# A Minibinder for a DUF1697 Domain-Containing Protein

The target was a DUF1697 domain-containing protein from a Pyrinomonadaceae bacterium; the sequence shown may be one domain of it. The binder was a minibinder of 75 residues. Every structure and every binding outcome below was computed by a structure prediction model, and nothing was measured in the laboratory.

Target sequence: MSKSTKTLERKVESLLQETFGYRVATFIRSTSEVANIAEYKPFDDSELDADGNVLYIAFTADEPSTESKRMLLTFITEVDDFKVYGREVYWLSRKNISESKFSGAQLERILRMPATIRNANTVKRIAFKYALFADKNTSH

Starting design: QSESERERARELAKEIKSLLKESGPPGDIVLFVAAPPEPLEKMSEEQRRILRMLDVVFFFFGASDEAEFILEEEQ

Here is the predicted structure of the unmutated complex.
């Protein structure tokens, strides 16, 4: 019997709910998906490399709806910018301009689904670490 | 973090890993564990620490055998 990512997420979420008494959202990606996410450039290098700019990656269980994507774009300001690709939301925060008024809670309300957010640099480190595991396992 | 909390996190990580291996492709899965969408204050401090440990282990090490090794070393 084949298993989908959704089935695995539900099983893990059920275990955690039994253990803690609260629903705990989980999100599954493959190592190849993480590598692709880490390599993707949702904004120009000038934006990604600018001092004070921080790229965040929000992971979701499903691709956001067309309506949710449209609504998210209405929250673009000079401080916060967004791109949606696949099951990820890429959030650029230009912190040198001002403190952001956007938040993960607001993102979840717009998307109408749970999301977990990581700094893109952390995701890149993880992608690199998984590549090292593959290299070590490919020895002569 | 207390040794008791680390032991509980290790036990949960082993259960999650077993569940993933039994139900899906092994060794290539990265799991992100998030806190509930409602206020975290409904969870005890201990529960939140355990969830953070699980999130770190699975996010940084996936479902690999190395993930179990890292939890054992943190004792």
């Amino acid at each position: 019997m084949s298993k989908s990512t959704k089935t695995l997420e539900r099983k893990v979420e059920s275990l955690l709910q039994e253990t803690f008494g609260y629903r705990v959202a989980t999100f599954i990606r493959s190592t190849s998906e993480v590598a692709n996410i880490a390599e993707y450039k949702p904004f120009d290098d000038s934006e990604l490399d600018a001092d004070g700019n921080v790229l965040y990656i929000a992971f979701t269980a499903d691709e956001p709806s067309t309506e949710s994507k449209r609504m998210l774009l209405t929250f673009i300001t000079e401080v916060d910018d967004f791109k949606v690709y696949g099951r990820e939301v890429y959030w650029l925060s230009r912190k040198n301009i001002s403190e952001s008024k956007f938040s993960g809670a607001q993102l979840e309300r717009i998307l109408r689904m749970p999301a977990t957010i990581r700094n893109a640099n952390t995701v890149k480190r993880i992608a690199f670490k998984y590549a090292l595991f593959a290299d070590k396992n490919t020895s002569h | 973090q207390s040794e008791s909390e680390r032991e509980r996190a290790r036990e949960l990580a082993k259960e999650i890993k077993s569940l993933l291996k039994e139900s899906g492709p092994p060794g290539d899965i990265v799991l992100f564990v998030a806190a509930p969408p409602e206020p975290l204050e409904k969870m005890s401090e201990e529960q939140r620490r355990i969830l953070r440990m699980l999130d770190v282990v699975f996010f940084f090490f996936g479902a690999s055998d190395e993930a179990e090794f890292i939890l054992e070393e943190e004792q």

## The site

The target offered a groove lined mostly by greasy side chains. One wall was a helix carrying L8, K11, V12, L15, L16, T19 and F20. The floor was a strand running from A25 to S30, and the far side was a helix with I126, K129, Y130 and F133.

In the starting design, helix 1 of the binder laid L12, I16, L19 and L20 along the first target helix. Strand 1 of the binder paired backbone to backbone with the target strand, V30 with R29, F32 with F27 and A34 with A25. Helix 3 of the binder set Q47, I50 and L51 around the target's F20. Each trial changed one or two binder residues in the best design so far.

## Trial 1: L20R/F58W

L20, on helix 1 of the binder, rested against the target's L8. F58, on strand 2, only grazed the target's Y130. The replacements put a long, charged arginine at the first position and a larger aromatic at the second.

L20R/F58W — predicted call: worse. R20 had no lasting contact with the target, while W58 reached V24 in a shifted pose. A likely reason is that a charged side chain suits the greasy surroundings of L8 poorly, though the two replacements were not separated.

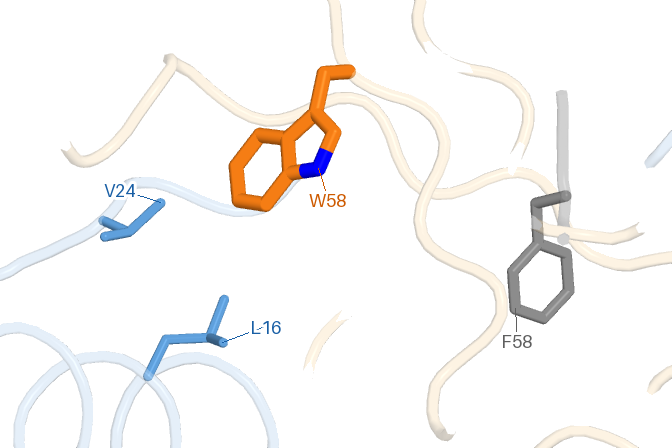
Close-up of F58W, with the old side chain in gray, the new one in orange and the target's L16 and V24 in blue. Here and below, any dashes link polar atoms that lie close in one sampled model; the discussion ignores those that don't recur across predictions.

## Trial 2: V30T/F61R

V30, on strand 1 of the binder, paired through its backbone with the target's R29 and lodged its side chain among T31, V34 and Y130. F61, in a loop, lay against the target's K129. Threonine is close to valine in size but more polar; arginine exchanged an aromatic ring for a positive charge.

Here V30T/F61R was examined, and binding to the target was predicted to be strongly diminished by it. The model gave no placement sure enough to describe new contacts. Arginine near K129 would set like charges close together, which may have contributed, but the blame cannot be divided.

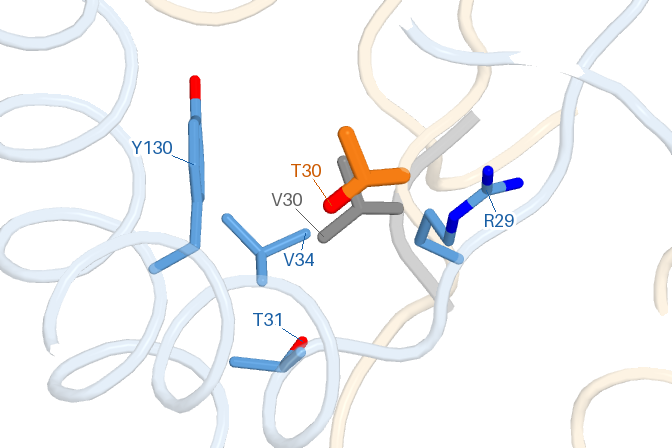
Close-up of V30T, with the target's R29, T31, V34 and Y130.

## Trial 3: L51V/F61L

L51, on helix 3 of the binder, sat against the target's F20 and V24, and F61 again covered K129. Both replacements kept a hydrophobic side chain but made it smaller.

It was L51V/F61L that was evaluated, and the result was predicted to be a looser binder of the target than the best design so far. V51 no longer held any steady contact, and L61 turned to F133. The shorter valine probably could not fill the space leucine had filled, though F61L may have shared in the loss.

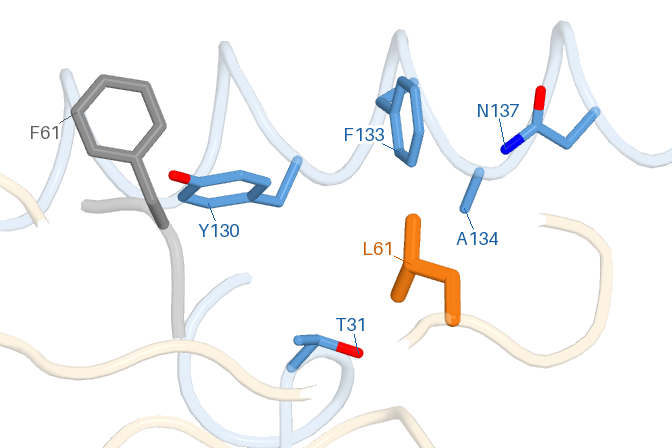
Close-up of F61L, with the target's T31, Y130, F133, A134 and N137.

## Trial 4: F32L

F32, in the middle of strand 1 of the binder, paired through its backbone with the target's F27, and its ring touched F27, R29, F59 and T116. Leucine is also hydrophobic, but smaller and not aromatic.

The effect of F32L on binding was predicted to be roughly neutral, so the best design so far was kept unchanged. L32 preserved the backbone pairing and still met F59 and T116, but its side chain gave up F27 and R29. The retained greasy character probably made up for much of the lost ring.

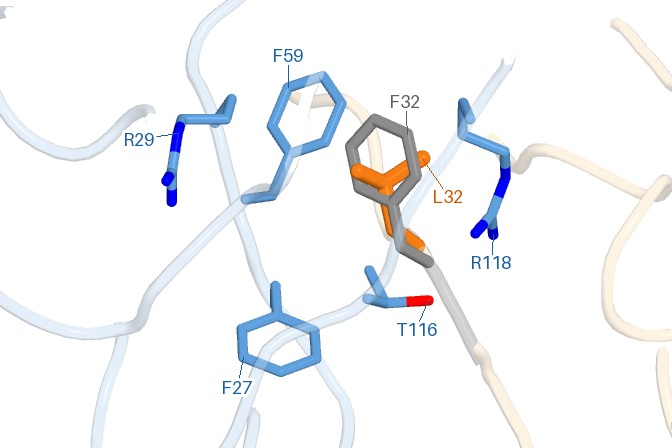
Close-up of F32L, with the target's F27, R29, F59, T116 and R118.

## Trial 5: L51M

This replacement returned to L51 of the binder, the helix 3 residue seated against the target's F20 and V24. Methionine is hydrophobic too, but longer, more flexible and unbranched.

By prediction, the L51M variant probably binds much less strongly than the best design so far. M51 left F20 and V24 and merely skimmed Y22, while the pose shifted. Since this replacement was made alone, the loss belongs to it. Greasiness by itself was evidently not enough here; the shape of leucine probably mattered as well.

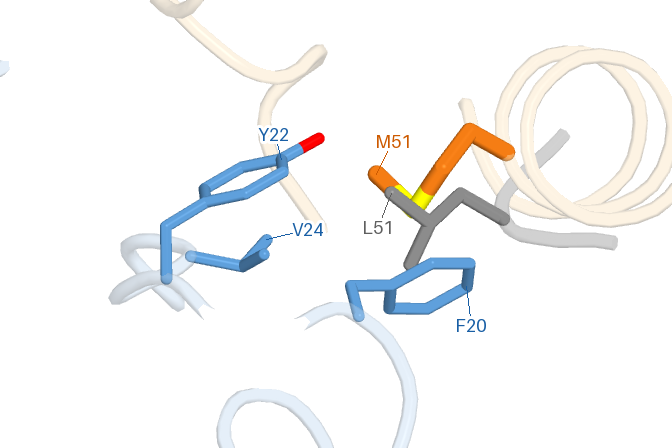
Close-up of L51M, with the target's F20, Y22 and V24.

## Trial 6: I16D/P37R

I16, on helix 1 of the binder, pressed against the target's V12. P37, at helix 2, came only marginally near the target's E108. Aspartate brought a negative charge to the first position, and arginine a positive one to the second.

Scored I16D/P37R. Predicted verdict: loss. R37 gained a contact with Y22, including a hydrogen bond from its backbone, but D16 had only a faint contact with L8, and L12 of the binder came away from T19 and F20. Placing a charge where isoleucine had met valine is the likelier fault, although the pair was tried only together.

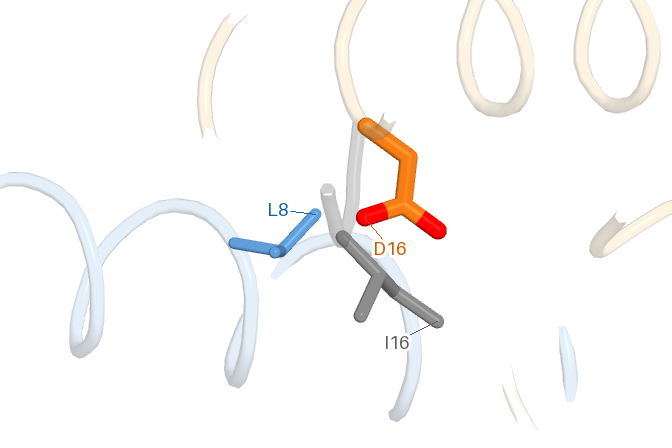
Close-up of I16D, with the target's L8.

## Trial 7: I16F/L51E

The same I16 of the binder, against V12, was now exchanged for a larger aromatic residue. L51, against F20 and V24, became a negatively charged glutamate.

I16F/L51E — predicted call: far worse. F16 kept its contact with V12. E51 made a hydrogen bond to the target's Y22 but lost F20 and V24, and the pose moved. One polar bond probably did not repay the loss of a greasy contact, though F16 may also have been too large.

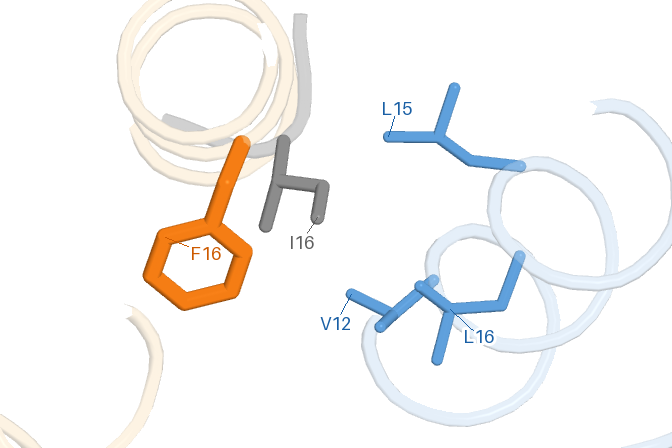
Close-up of I16F, with the target's V12, L15 and L16.

## Trial 8: E15Y/A34S

E15, on helix 1 of the binder, lay along the target's L15. A34, on strand 1, paired through its backbone with A25 and touched A25 and F27 with its small side chain. Tyrosine added an aromatic ring, and serine added a hydroxyl group.

When E15Y/A34S was examined, binding to the target was predicted to be diminished by it. Y15 still met L15, and S34 kept the strand pairing while its side chain made a hydrogen bond to the backbone of A25. Even so, L12 of the binder lost T19 and F20 as the pose shifted. The bulk of tyrosine may have caused this, but the contacts do not settle it.

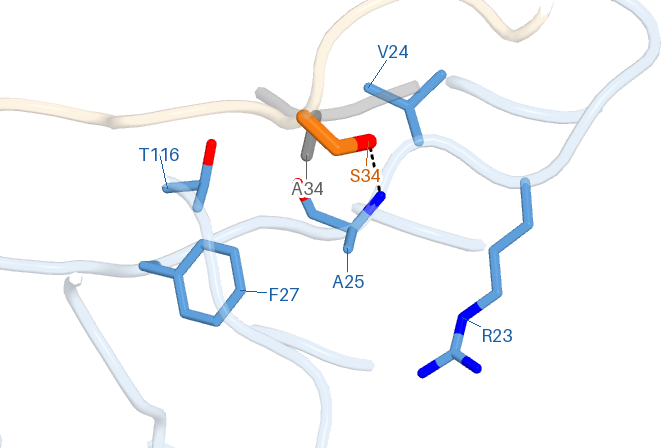
Close-up of A34S, with the target's R23, V24, A25, F27 and T116.

## Trial 9: E15W

Here E15 of the binder, beside the target's L15, was replaced alone, by the bulkiest of the aromatic residues.

It was E15W that was evaluated, and the result was predicted to be a far looser binder of the target than the best design so far. The model reached no dependable placement, so its contacts explain nothing directly. Tryptophan's size is a plausible cause, in keeping with the loss seen when tyrosine stood here.

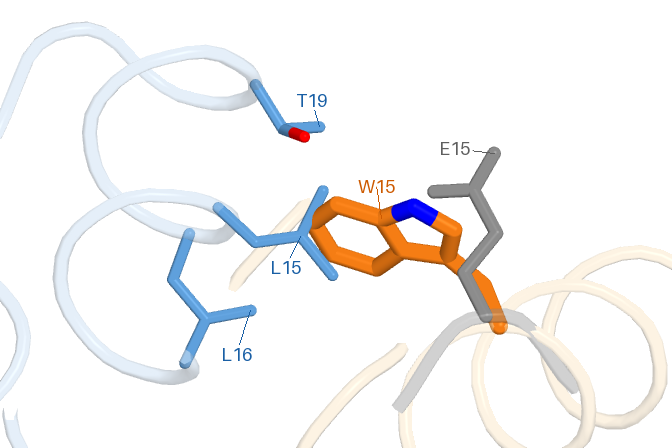
Close-up of E15W, with the target's L15, L16 and T19.

## Trial 10: F32S/F59V

F32 of the binder was the strand 1 residue whose ring touched F27, R29, F59 and T116. The binder's own F59, on strand 2, touched R118, T122 and I126, and its backbone made a hydrogen bond to Y130. Serine is small and polar; valine is hydrophobic but much smaller than phenylalanine.

The effect of F32S/F59V on binding was predicted to be severely detrimental. No trustworthy pose emerged. Both replacements removed hydrophobic bulk, which probably left the site poorly filled. Leucine at position 32 had kept more of that bulk.

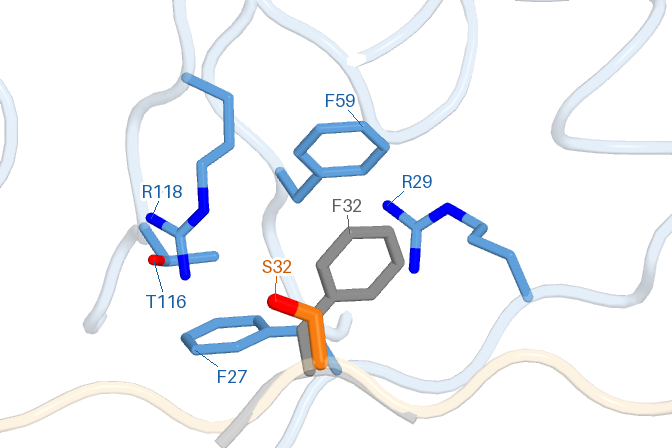
Close-up of F32S, with the target's F27, R29, F59, T116 and R118.

## Trial 11: L19E/L31F

L19, on helix 1 of the binder, touched the target's K11 and L15. L31, on strand 1, touched T26 and I28. Glutamate offered K11 an opposite charge, and phenylalanine enlarged the hydrophobic side chain at position 31.

By prediction, the L19E/L31F variant probably binds far less strongly than the best design so far. E19 did form a salt bridge with K11, but it lost L15. F31 exchanged T26 for V12, and the pose shifted. The salt bridge probably could not make up for the lost hydrophobic contact, with the share due to L31F unknown.

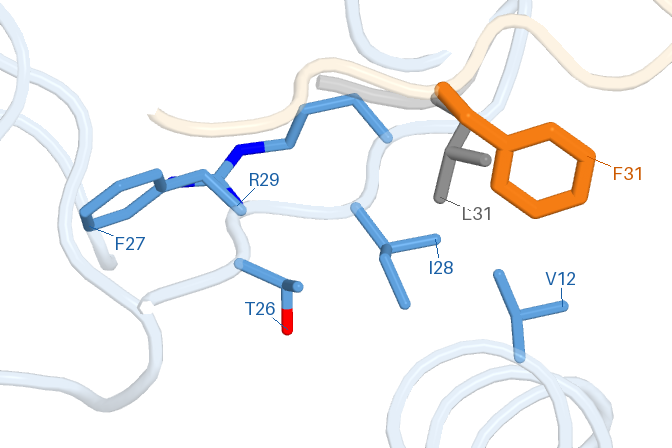
Close-up of L31F, with the target's V12, T26, F27, I28 and R29.

## Trial 12: G27E

G27, in the loop leading to strand 1 of the binder, had no steady contact with the target. Glutamate gave this position a long, negatively charged side chain.

Scored G27E. Predicted verdict: a large gain over the best design so far. E27 reached the target's S30, touching it and forming a hydrogen bond. A polar partner for a polar serine is the likely benefit, and the replacement was made alone. G27E was carried forward.

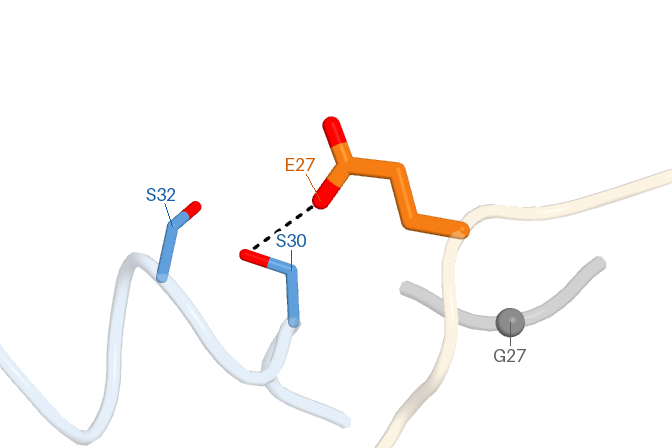
Close-up of G27E, with the target's S30 and S32.

## Trial 13: D28T/I29W

D28, next to the new glutamate in the binder, paired through its backbone with the target's T31 and made a hydrogen bond to Y130. I29, at the start of strand 1, rested on I28. Threonine removed the negative charge, and tryptophan greatly enlarged the hydrophobic side chain.

D28T/I29W — predicted call: far worse. The model had no confident answer for where either new residue would sit. Tryptophan's bulk may have been too much for the space isoleucine had used, but D28T was changed at the same time.

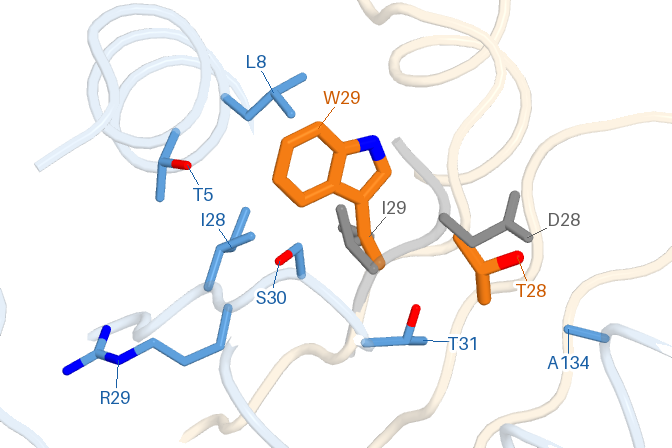
Close-up of I29W and D28T, with the target's T5, L8, I28, R29, S30, T31 and A134.

## Trial 14: D28E/V30I

D28 of the binder held T31 and Y130 as before. V30, paired with R29, now had its side chain against V34. Both replacements were conservative: glutamate is a longer acid, and isoleucine a slightly larger hydrophobe.

When D28E/V30I was examined, binding to the target was predicted to be diminished by it. E28 kept the backbone pairing with T31 but lost Y130, while I30 touched both T31 and V34. E27 also lost its hydrogen bond to S30. The longer acid probably fitted less well than aspartate, despite having the same charge.

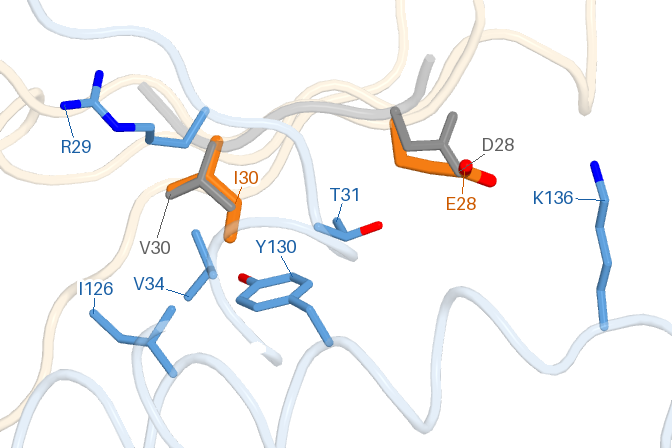
Close-up of V30I and D28E, with the target's R29, T31, V34, I126, Y130 and K136.

## Trial 15: L19K/D28T

L19 of the binder, against K11 and L15, became a positively charged lysine. D28, with its links to T31 and Y130, again became threonine.

It was L19K/D28T that was evaluated, and the result was predicted to be a looser binder of the target than the best design so far. K19 had only a weak contact with K11, and T28 kept T31 but not Y130. Like charges at K19 and K11 probably disfavored each other, though D28T may have cost something too.

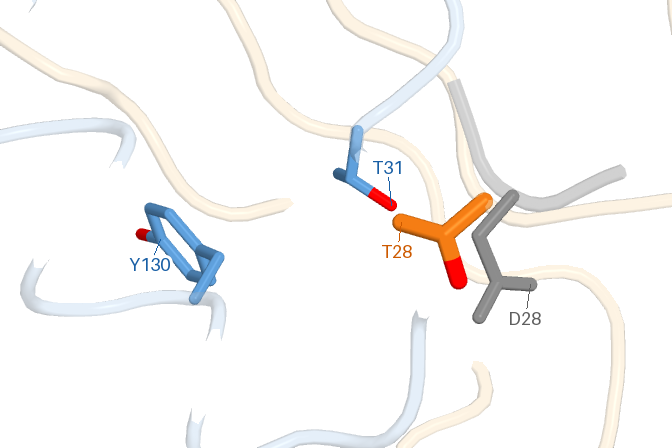
Close-up of D28T, with the target's T31 and Y130.

## Trial 16: P39A/E73D

P39, on helix 2 of the binder, and E73, in a loop near its end, both lacked steady contact with the target. Alanine is small and hydrophobic; aspartate is a shorter acid than glutamate.

The effect of P39A/E73D on binding was predicted to be favorable, a plain improvement on the best design so far. A39 now touched the target's Y22, while D73 still touched nothing. The new contact offers a possible reason, but the replacements were not tested apart. Both were carried forward with G27E.

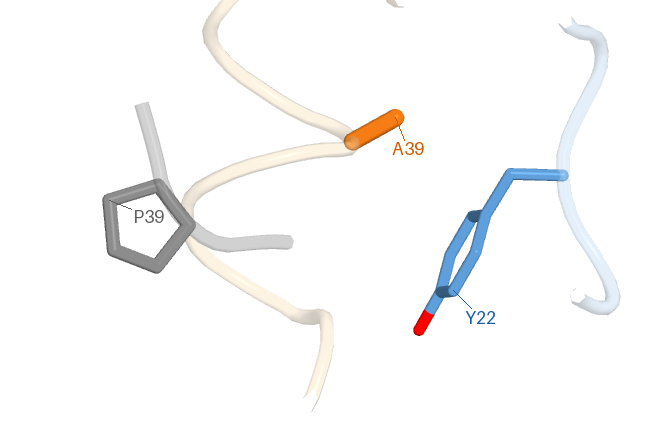
Close-up of P39A, with the target's Y22.

## Trial 17: D28N/F58R

D28 of the binder still joined T31 and Y130. F58, on strand 2, now lay among I126, K129, Y130 and F133, a far fuller contact than in the starting design. Asparagine removed the acid's charge, and arginine replaced the aromatic ring with a positive charge.

By prediction, the D28N/F58R variant probably binds less strongly than the best design so far. N28 kept only its backbone pairing with T31, and R58 kept only I126. Arginine probably suited this greasy patch beside the positive K129 poorly, but D28N may have added to the loss.

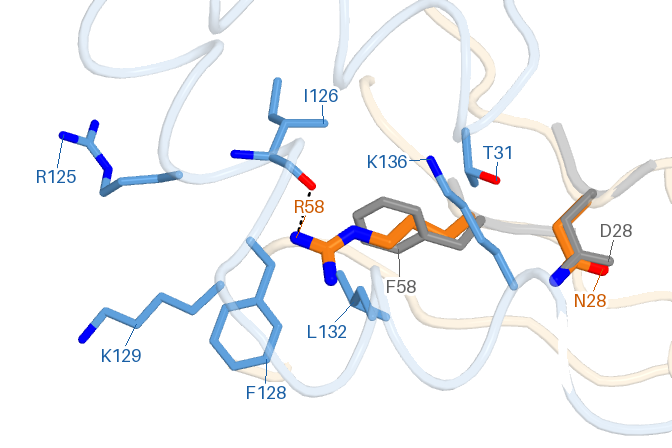
Close-up of D28N and F58R, with the target's T31, R125, I126, F128, K129, L132 and K136.

## The overall best design

The best design overall was that of trial 16, which carried G27E, P39A and E73D. It was predicted to bind far better than the starting design, with a confidently modelled interface in which E27 bonded to both S30 and S32.

Final design: QSESERERARELAKEIKSLLKESGPPEDIVLFVAAPPEALEKMSEEQRRILRMLDVVFFFFGASDEAEFILEDEQ

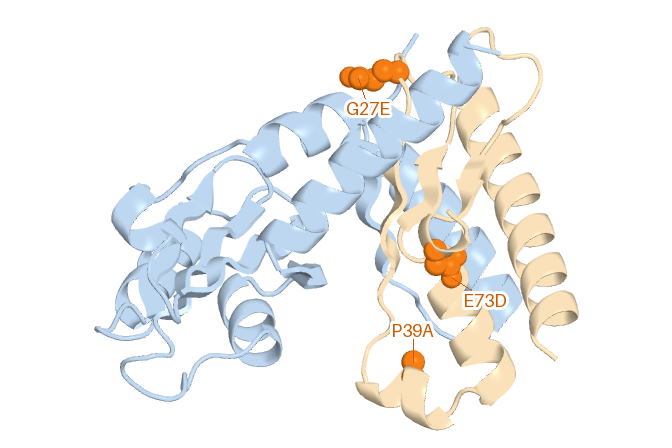
The whole final complex, with the target in pale blue, the binder in pale orange and the side chains that differ from the start as orange spheres.

## What this target wants from a binder

The predictions favor a hydrophobic face on helix 1 of the binder, with I16, L19 and L20 against the target's V12, L15 and L8. Charged residues at these positions always came with a loss, even when one formed a salt bridge with K11, though each was tried beside another replacement. At E15, the large aromatics are best avoided: tryptophan failed badly in the model on its own, and tyrosine fared worse in a pair.

L51 is the clearest hydrophobic anchor, set against F20 and V24. Methionine alone was predicted to cost much, and valine and glutamate also lost in pairs, so the predictions favor leucine itself. Position 32 looks more tolerant: leucine roughly matched phenylalanine, whereas serine, tried with F59V, did far worse. At F58, an aromatic ring among I126, K129, Y130 and F133 appears preferable to arginine, with some doubt because D28 changed as well.

The polar end of the site calls for precise partners. Glutamate at position 27, facing S30 and S32, was the best-supported improvement. Beside it, aspartate at position 28 is favored for its links to T31 and Y130: threonine, glutamate and asparagine all came with losses, though never alone. Alanine at position 39, near Y22, is a reasonable choice, but its benefit was never separated from that of E73D.